Designing a minibinder against Cmr5

The target is the CRISPR type III-B/RAMP module-associated protein Cmr5 from Pseudomonadota, possibly a single domain of it.

Target sequence: MRKRGANIRHKAKAAPGLIAQNLGPEYETRLRMAVEAFRGGWAQSAHFNDLADTLDLLQLGIALYPGQKADPSTSTAAEVALVAMQNIRERYESRGKIGTTGEELKALELLAEVSMDYWNRRSGALFAEAYRQLRAVRHVQRKAEQEAA

Starting binder sequence: MKKSFKEAIKKIIRKLRLLIEEKKSSRRKVFDIIHDGFQDLAEKDPDFTLEDLKELYEELEEELEKLYEESGGTSDLEAGISFLRIIINRLRRF

Predicted complex (target, then binder):
Amino acid sequence: MRKRGANIRHKAKAAPGLIAQNLGPEYETRLRMAVEAFRGGWAQSAHFNDLADTLDLLQLGIALYPGQKADPSTSTAAEVALVAMQNIRERYESRGKIGTTGEELKALELLAEVSMDYWNRRSGALFAEAYRQLRAVRHVQRKAEQEAA
Amino acid sequence: MKKSFKEAIKKIIRKLRLLIEEKKSSRRKVFDIIHDGFQDLAEKDPDFTLEDLKELYEELEEELEKLYEESGGTSDLEAGISFLRIIINRLRRF
Repeated sequence: MRKRGANIRHKAKAAPGLIAQNLGPEYETRLRMAVEAFRGGWAQSAHFNDLADTLDLLQLGIALYPGQKADPSTSTAAEVALVAMQNIRERYESRGKIGTTGEELKALELLAEVSMDYWNRRSGALFAEAYRQLRAVRHVQRKAEQEAA
Repeated sequence: MKKSFKEAIKKIIRKLRLLIEEKKSSRRKVFDIIHDGFQDLAEKDPDFTLEDLKELYEELEEELEKLYEESGGTSDLEAGISFLRIIINRLRRF
């Protein structure tokens, strides 16, 4: 299932959210589009979810490999982005609009840049493991959403 | 919290304690034990809400911190606590 260049993995990964395999151009394009959507004021839930998944994958990668430490600025960028995304979500729930302050936009821009840099300097095996962990959480989460009556 | 959730947490902690005592611990194995425990619960008792799931991860994080103190603090358990905090923060966004 985790074979390099496996077409079967591509078919299995047609699900929503950001799918990054060896951080190809499609991953970078999708991440940059999400940032552009926030910068341009036209962001939707899918763009927020793409950045949220990016944040989760980055933090999972850091947790999986503490011996190959990320630059401290990478961990800081992730923490600042976490707070920004919590505020964006809270404001969306109370006001029905998706948007950022200037500082929040800077946090999302930095998250995108440090995430691309982080994964481009790590093995595809580390990314695949971080992604596997996120998929497992998504699976349980979806079951909870479907079983709620 | 449901009895089945408490039993799942106790089982996860017991497996982690055994893993450490047998000196077979790794970050991946810690993460896998956590996932497998919740996957088993979700298959056996599938009618829980996102709030139940959030509560379950929060309780496990507390229990894992206790195990961390009991064991003298291993880097694998520290990674497991970080893993749980990542999941909890994700669930708060939904």

All structures here, and all effects on binding, are computed predictions rather than measurements.

Variant 1. Problem: Could His35Gln give the binder a tighter hold on the target? Solution: Yes, the predicted hold is much tighter. His35, in the binder's second helix, hydrogen-bonds to target Gln133 and rests against Ala136. Glutamine gives up the Ala136 contact but bonds to both the side chain and the backbone of Gln133. Its flexible amide can donate and accept hydrogen bonds, which may suit this spot better than a rigid ring. Binder Leu53 also gains contact with target Gln141. His35Gln joins the parent sequence, the best design so far.

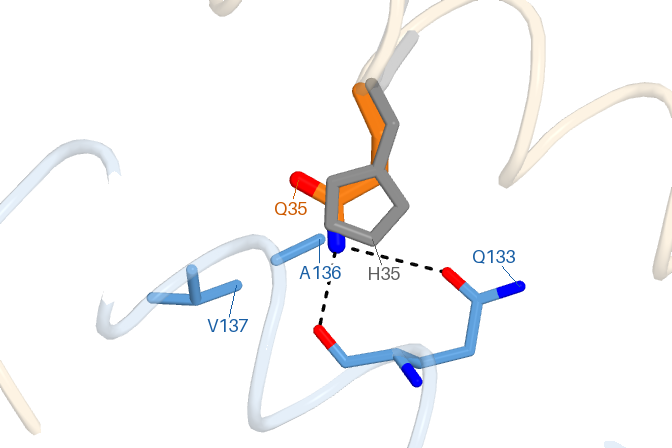
His35Gln near target Gln133, Ala136 and Val137, with the old side chain in gray, the new one in orange and target residues in blue. In every panel, a dashed line is a polar contact in that particular model; a bond that most other predictions lack is treated as absent in the text.

Variant 2. Problem: After Arg93Ile, does binding to the target go down? Solution: Yes, predicted binding goes down. Arg93, in the binder's C-terminal tail, forms a salt bridge with target Asp56 and a backbone hydrogen bond to Arg89. Isoleucine instead lies against target Ser45, Phe48 and Tyr92, with its backbone bonded to Asn49. Neighboring binder Phe94 also loses its bond to target Arg89. The new nonpolar contacts apparently do not repay the lost charge pairing and tail anchoring. Arg93 stays.

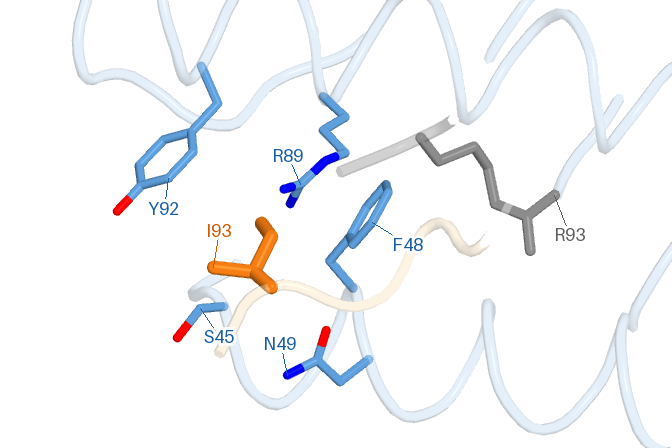
Arg93Ile near target Ser45, Phe48, Asn49, Arg89 and Tyr92, with the old binder overlaid on the new pose.

Variant 3. Problem: A quick check on Ala42Asp: gain, loss, or wash? Solution: A large predicted loss. Ala42, in the binder's second helix, only grazes target Val140 and Lys143. Aspartate forms a salt bridge with Lys143, but binder Phe48 loses contact with target Val140, and binder Asp32 and Gln35 each lose a hydrogen bond to target Gln133. A larger side chain here may disturb how the helix sits, at a cost the salt bridge cannot cover. The parent sequence keeps Ala42.

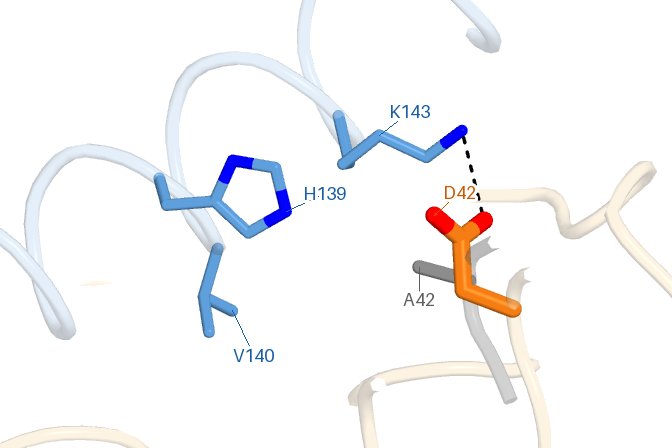
Ala42Asp beside target His139, Val140 and Lys143.

Variant 4. Problem: Is binding gained or reduced with Arg27Leu? Solution: Predicted binding is greatly reduced. Arg27, early in the binder's second helix, lies along target Leu64 and Pro66, where a helix gives way to a loop. With leucine, the complex has no reliable predicted arrangement, so new contacts cannot be described. Arginine's reach and polar tip may suit this edge better than a short, branched hydrocarbon. The replacement is dropped.

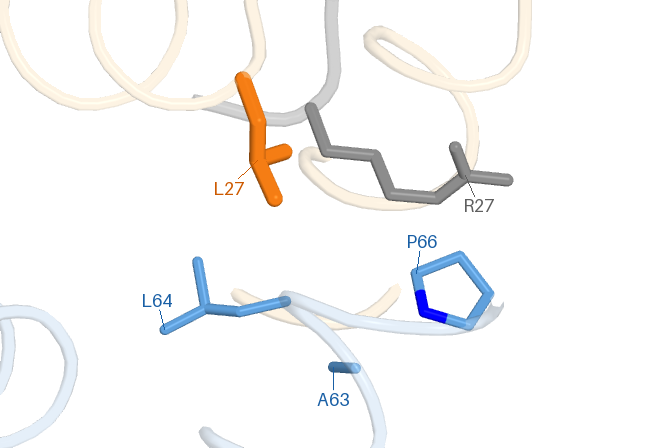
Arg27Leu beside target Ala63, Leu64 and Pro66.

Variant 5. Problem: Could Ala42Met tighten the binder's hold? Solution: No, the modelled hold is much looser. Where alanine brushes target Val140 and Lys143, methionine finds no lasting partner. Binder Gln35 gains contact with target Ala136, but binder Phe48 and Leu53 part from target Val140 and Gln141, respectively. Since both methionine and aspartate displace the Phe48 contact, bulk seems a likelier cause than charge. The parent sequence is unchanged.

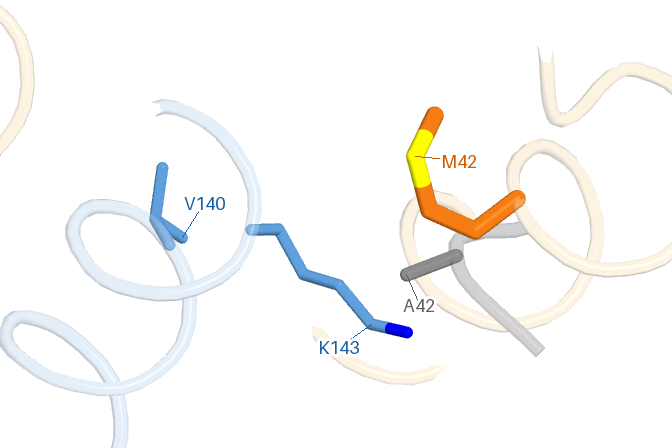
Ala42Met near target Val140 and Lys143.

Variant 6. Problem: Does binding fall after Ile86Ala? Solution: Yes, it is predicted to fall sharply. Ile86, in the binder's fourth helix, nestles against target Gln59 and Leu60. With alanine, the binder cannot be placed on the target with confidence. A lone methyl group probably leaves unfilled the space that isoleucine occupies, removing a nonpolar anchor. Ile86 is retained.

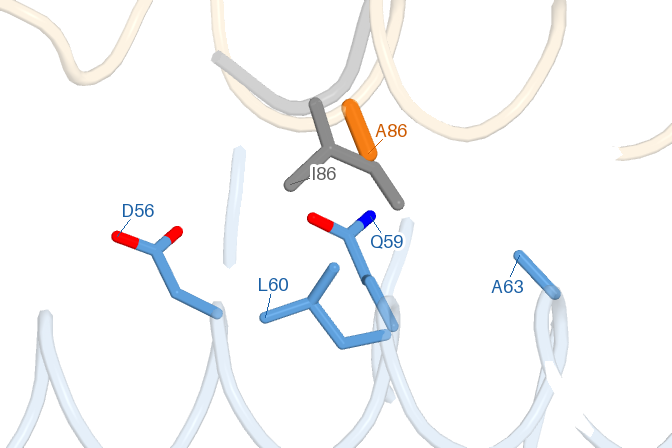
Ile86Ala near target Asp56, Gln59, Leu60 and Ala63.

Variant 7. Problem: Is Ala42Val a gain, a loss, or a wash? Solution: A predicted loss, though milder than with aspartate or methionine. Valine turns alanine's glancing touch on target Lys143 into a fuller contact, and binder Arg27 gains a hydrogen bond to the backbone of target Tyr65. However, binder Phe48 again leaves target Val140, and binder Phe94 loses its bond to target Arg89. All three larger side chains fare worse, suggesting that position 42 has little room to spare. Alanine remains.

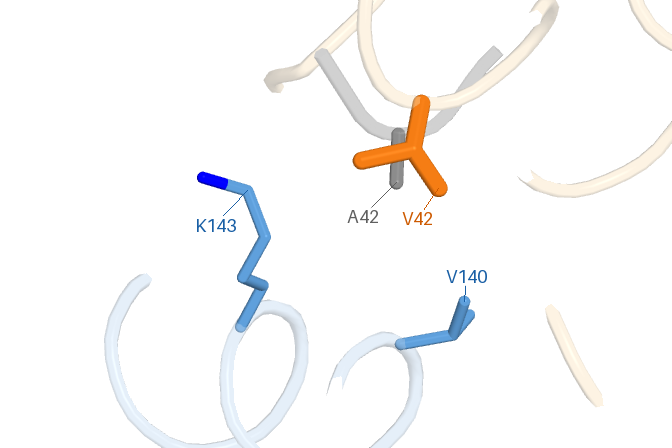
Ala42Val beside target Val140 and Lys143.

Variant 8. Problem: With Ile86Glu, is binding gained or reduced? Solution: Reduced, by a large margin in the prediction. The replacement puts a negative charge where isoleucine meets target Gln59 and Leu60, and no dependable binding position emerges. As with alanine, the nonpolar fit is probably lost, and a carboxylate near target Asp56 may add repulsion. The parent sequence keeps Ile86.

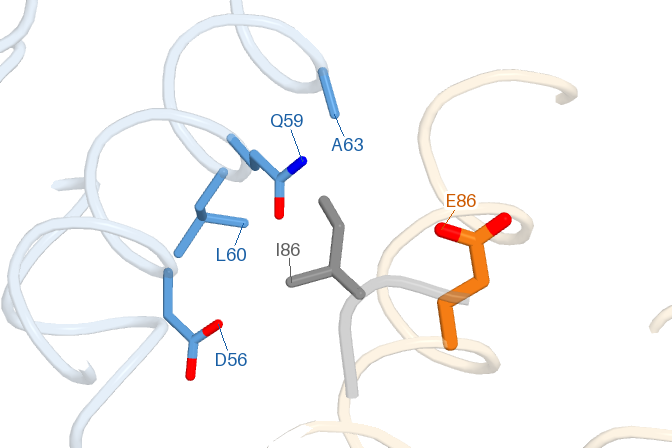
Ile86Glu near target Asp56, Gln59, Leu60 and Ala63.

Variant 9. Problem: Could Phe94Met give a tighter hold on the target? Solution: Yes, the computed hold is tighter. In the parent sequence, the binder's last residue, Phe94, contributes only a backbone hydrogen bond to target Arg89. Methionine keeps that bond and also settles against target Gln141, Ala144 and Glu145. Its flexible chain may follow this helical surface more easily than a flat ring. Elsewhere, binder Phe38 picks up target His139 and Val140, while binder Asp32 and Gln35 each give up a hydrogen bond to target Gln133. Phe94Met is carried forward alongside His35Gln.

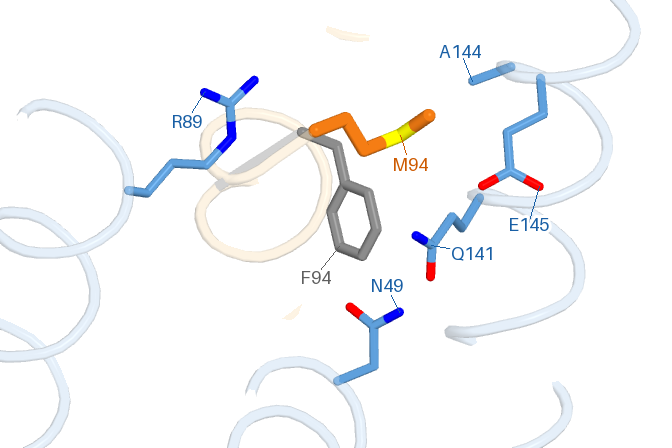
Phe94Met with target Asn49, Arg89, Gln141, Ala144 and Glu145.

Variant 10. Problem: After Ile86Leu, does binding go down? Solution: Yes, predicted binding drops steeply. In the current parent sequence, Ile86 fits among target Asp56, Gln59, Leu60 and Val137. Leucine is just as large and similarly nonpolar, but branches farther from the backbone, and with it the binder's placement becomes uncertain. Together with the alanine and glutamate results, this suggests that the site depends on isoleucine's particular shape. The replacement is not kept.

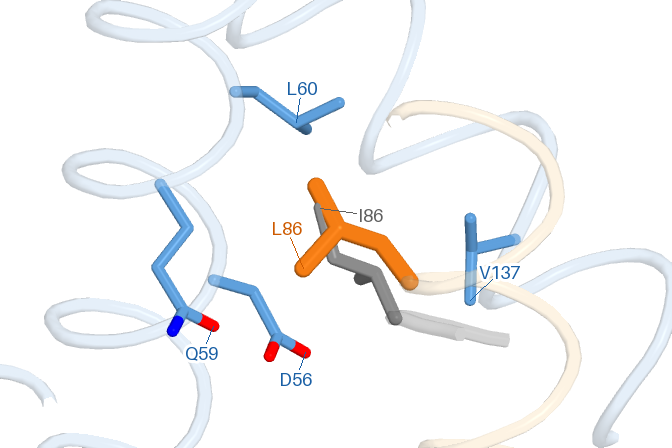
Ile86Leu among target Asp56, Gln59, Leu60 and Val137.

Variant 11. Problem: A quick check on Asp32Gly: gain, loss, or wash? Solution: A predicted loss. Asp32, in the binder's second helix, has no persistent target contact in this parent sequence, and glycine has none either. Binder Phe38 leaves target His139 and Val140, while binder Phe48 and Leu53 gain contact with Val140. These exchanges do not clearly explain the result. Glycine tends to destabilize helices, so the cost may lie within the binder. Asp32 stays.

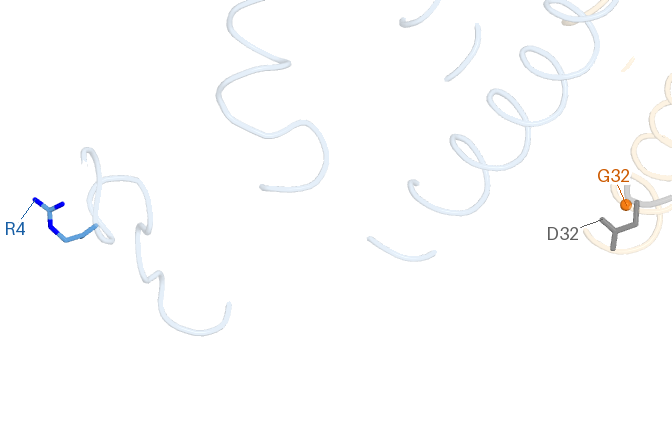
Asp32Gly, shown with target Arg4.

Variant 12. Problem: Is binding gained or reduced with Arg90Ser? Solution: Gained, according to the prediction. Arg90, in the binder's fourth helix, forms salt bridges with target Asp53 and Asp56, leans on Val137 and Gln141, and hydrogen-bonds to Gln141. It also sits close to the like charge of target Arg138. Serine keeps only the Gln141 hydrogen bond, and the binder shifts on the target. Binder Phe31 gains target Ala63 and binder Asp32 bonds to target Gln133, while binder Phe38 loses its contacts around target Val140. Relief of crowding or repulsion may outweigh the lost salt bridges, though the shift makes the cause hard to pin down. Arg90Ser enters the parent sequence.

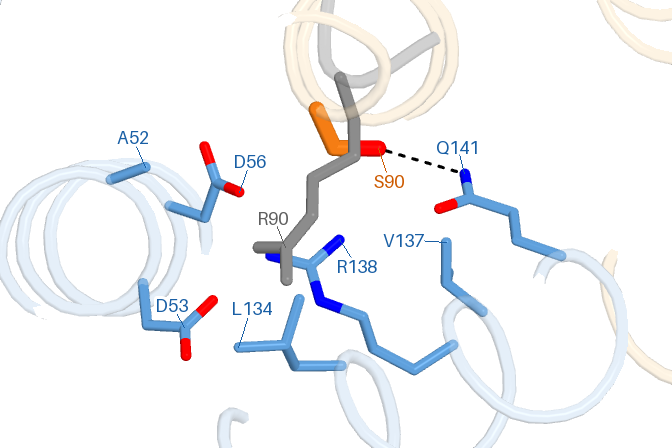
Arg90Ser amid target Ala52, Asp53, Asp56, Leu134, Val137, Arg138 and Gln141.

Variant 13. Problem: Could Ile13Val strengthen the hold on the target? Solution: No, the predicted hold stays similar. Position 13 is in the binder's first helix, and neither isoleucine nor valine keeps up any contact with the target. Trimming one carbon away from the interface seems to matter little. The parent sequence keeps Ile13.

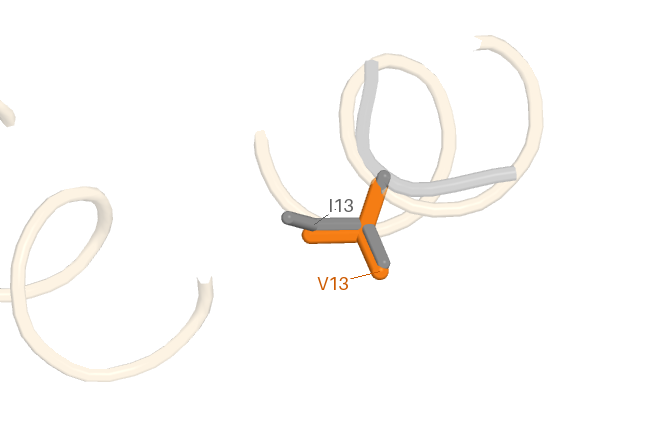
Ile13Val, with no target residue near enough to draw.

Variant 14. Problem: Does binding decline after Glu43Asp? Solution: No, modelled binding stays about level. Glu43, in the binder's second helix, has no regular target partner. The shorter aspartate forms a salt bridge with target Lys143, and binder Asn89 gains a hydrogen bond to target Gln86. Such polar pairs may add little when water competes for them at the rim of an interface. Glu43 is retained.

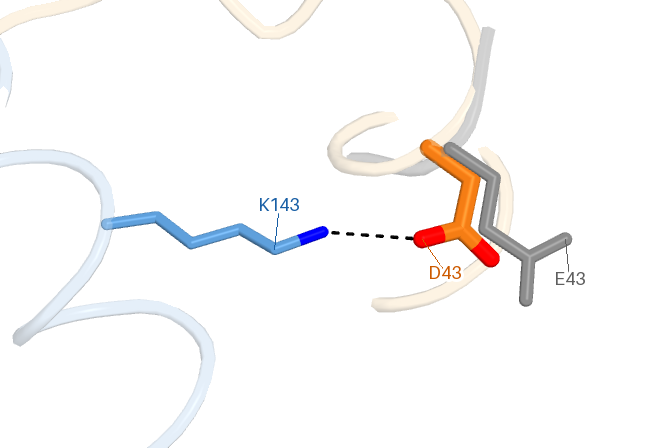
Glu43Asp beside target Lys143.

Variant 15. Problem: Is Tyr57Arg a gain, a loss, or a wash? Solution: A large predicted loss. Tyr57, in the binder's third helix, only skims target Gln141, and arginine just brushes Val137 and Gln141. The larger changes occur elsewhere: binder Gln35 loses its hydrogen bonds to target Gln133, and binder Phe48 leaves target Val140. New contacts, including one from binder Ser90 to target Asp56, evidently do not compensate. The tyrosine ring may brace the binder's helices in a way that a flexible, charged chain cannot. Tyr57 stays.

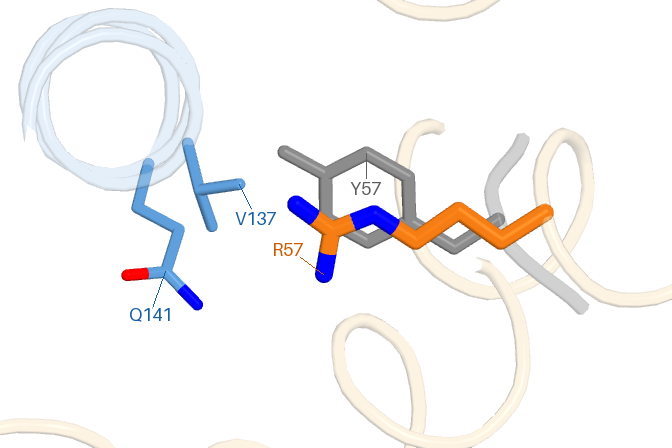
Tyr57Arg near target Val137 and Gln141.

The best design overall is variant 12, which carries His35Gln/Arg90Ser/Phe94Met. Its interface is modelled with confidence, and it is predicted to bind far better than the starting binder.

Final binder sequence: MKKSFKEAIKKIIRKLRLLIEEKKSSRRKVFDIIQDGFQDLAEKDPDFTLEDLKELYEELEEELEKLYEESGGTSDLEAGISFLRIIINSLRRM

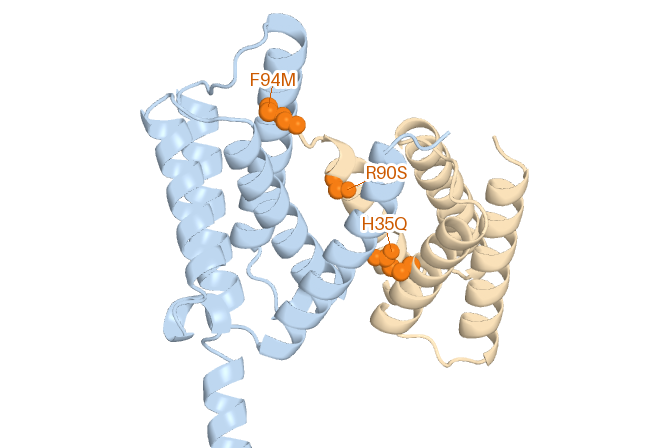
The final complex, with the target in pale blue, the binder in pale orange and side chains that differ from the start as orange spheres.

Against Cmr5, the predictions favor a nonpolar center with well-placed polar groups around it. Binder Ile86 and Phe83 cover target Leu60, and Phe31 and the long Arg27 meet target Leu64. Binder Ile87 meets target Val137, while Phe48, Leu50 and Leu53 cover the patch around target Val140 and Ala144. Position 35 favors glutamine, whose amide bonds to target Gln133, and position 90 favors a small polar serine facing target Gln141.

In the tail, the predictions favor arginine at 93 and a flexible methionine at 94. In the final arrangement, binder Arg92 and Arg93 pair with target Asp56 and Asp53, respectively, and Met94 lies against target Ser45, Phe48, Arg89, Tyr92 and Ile98.

The predictions argue against enlarging binder Ala42, exchanging Ile86 even for leucine, replacing Arg27 or Arg93 with a branched hydrocarbon, and placing glycine at 32 or arginine at 57. They show no reward for a salt bridge to target Lys143, and favor preserving the fit of the helices over adding an isolated charge pair.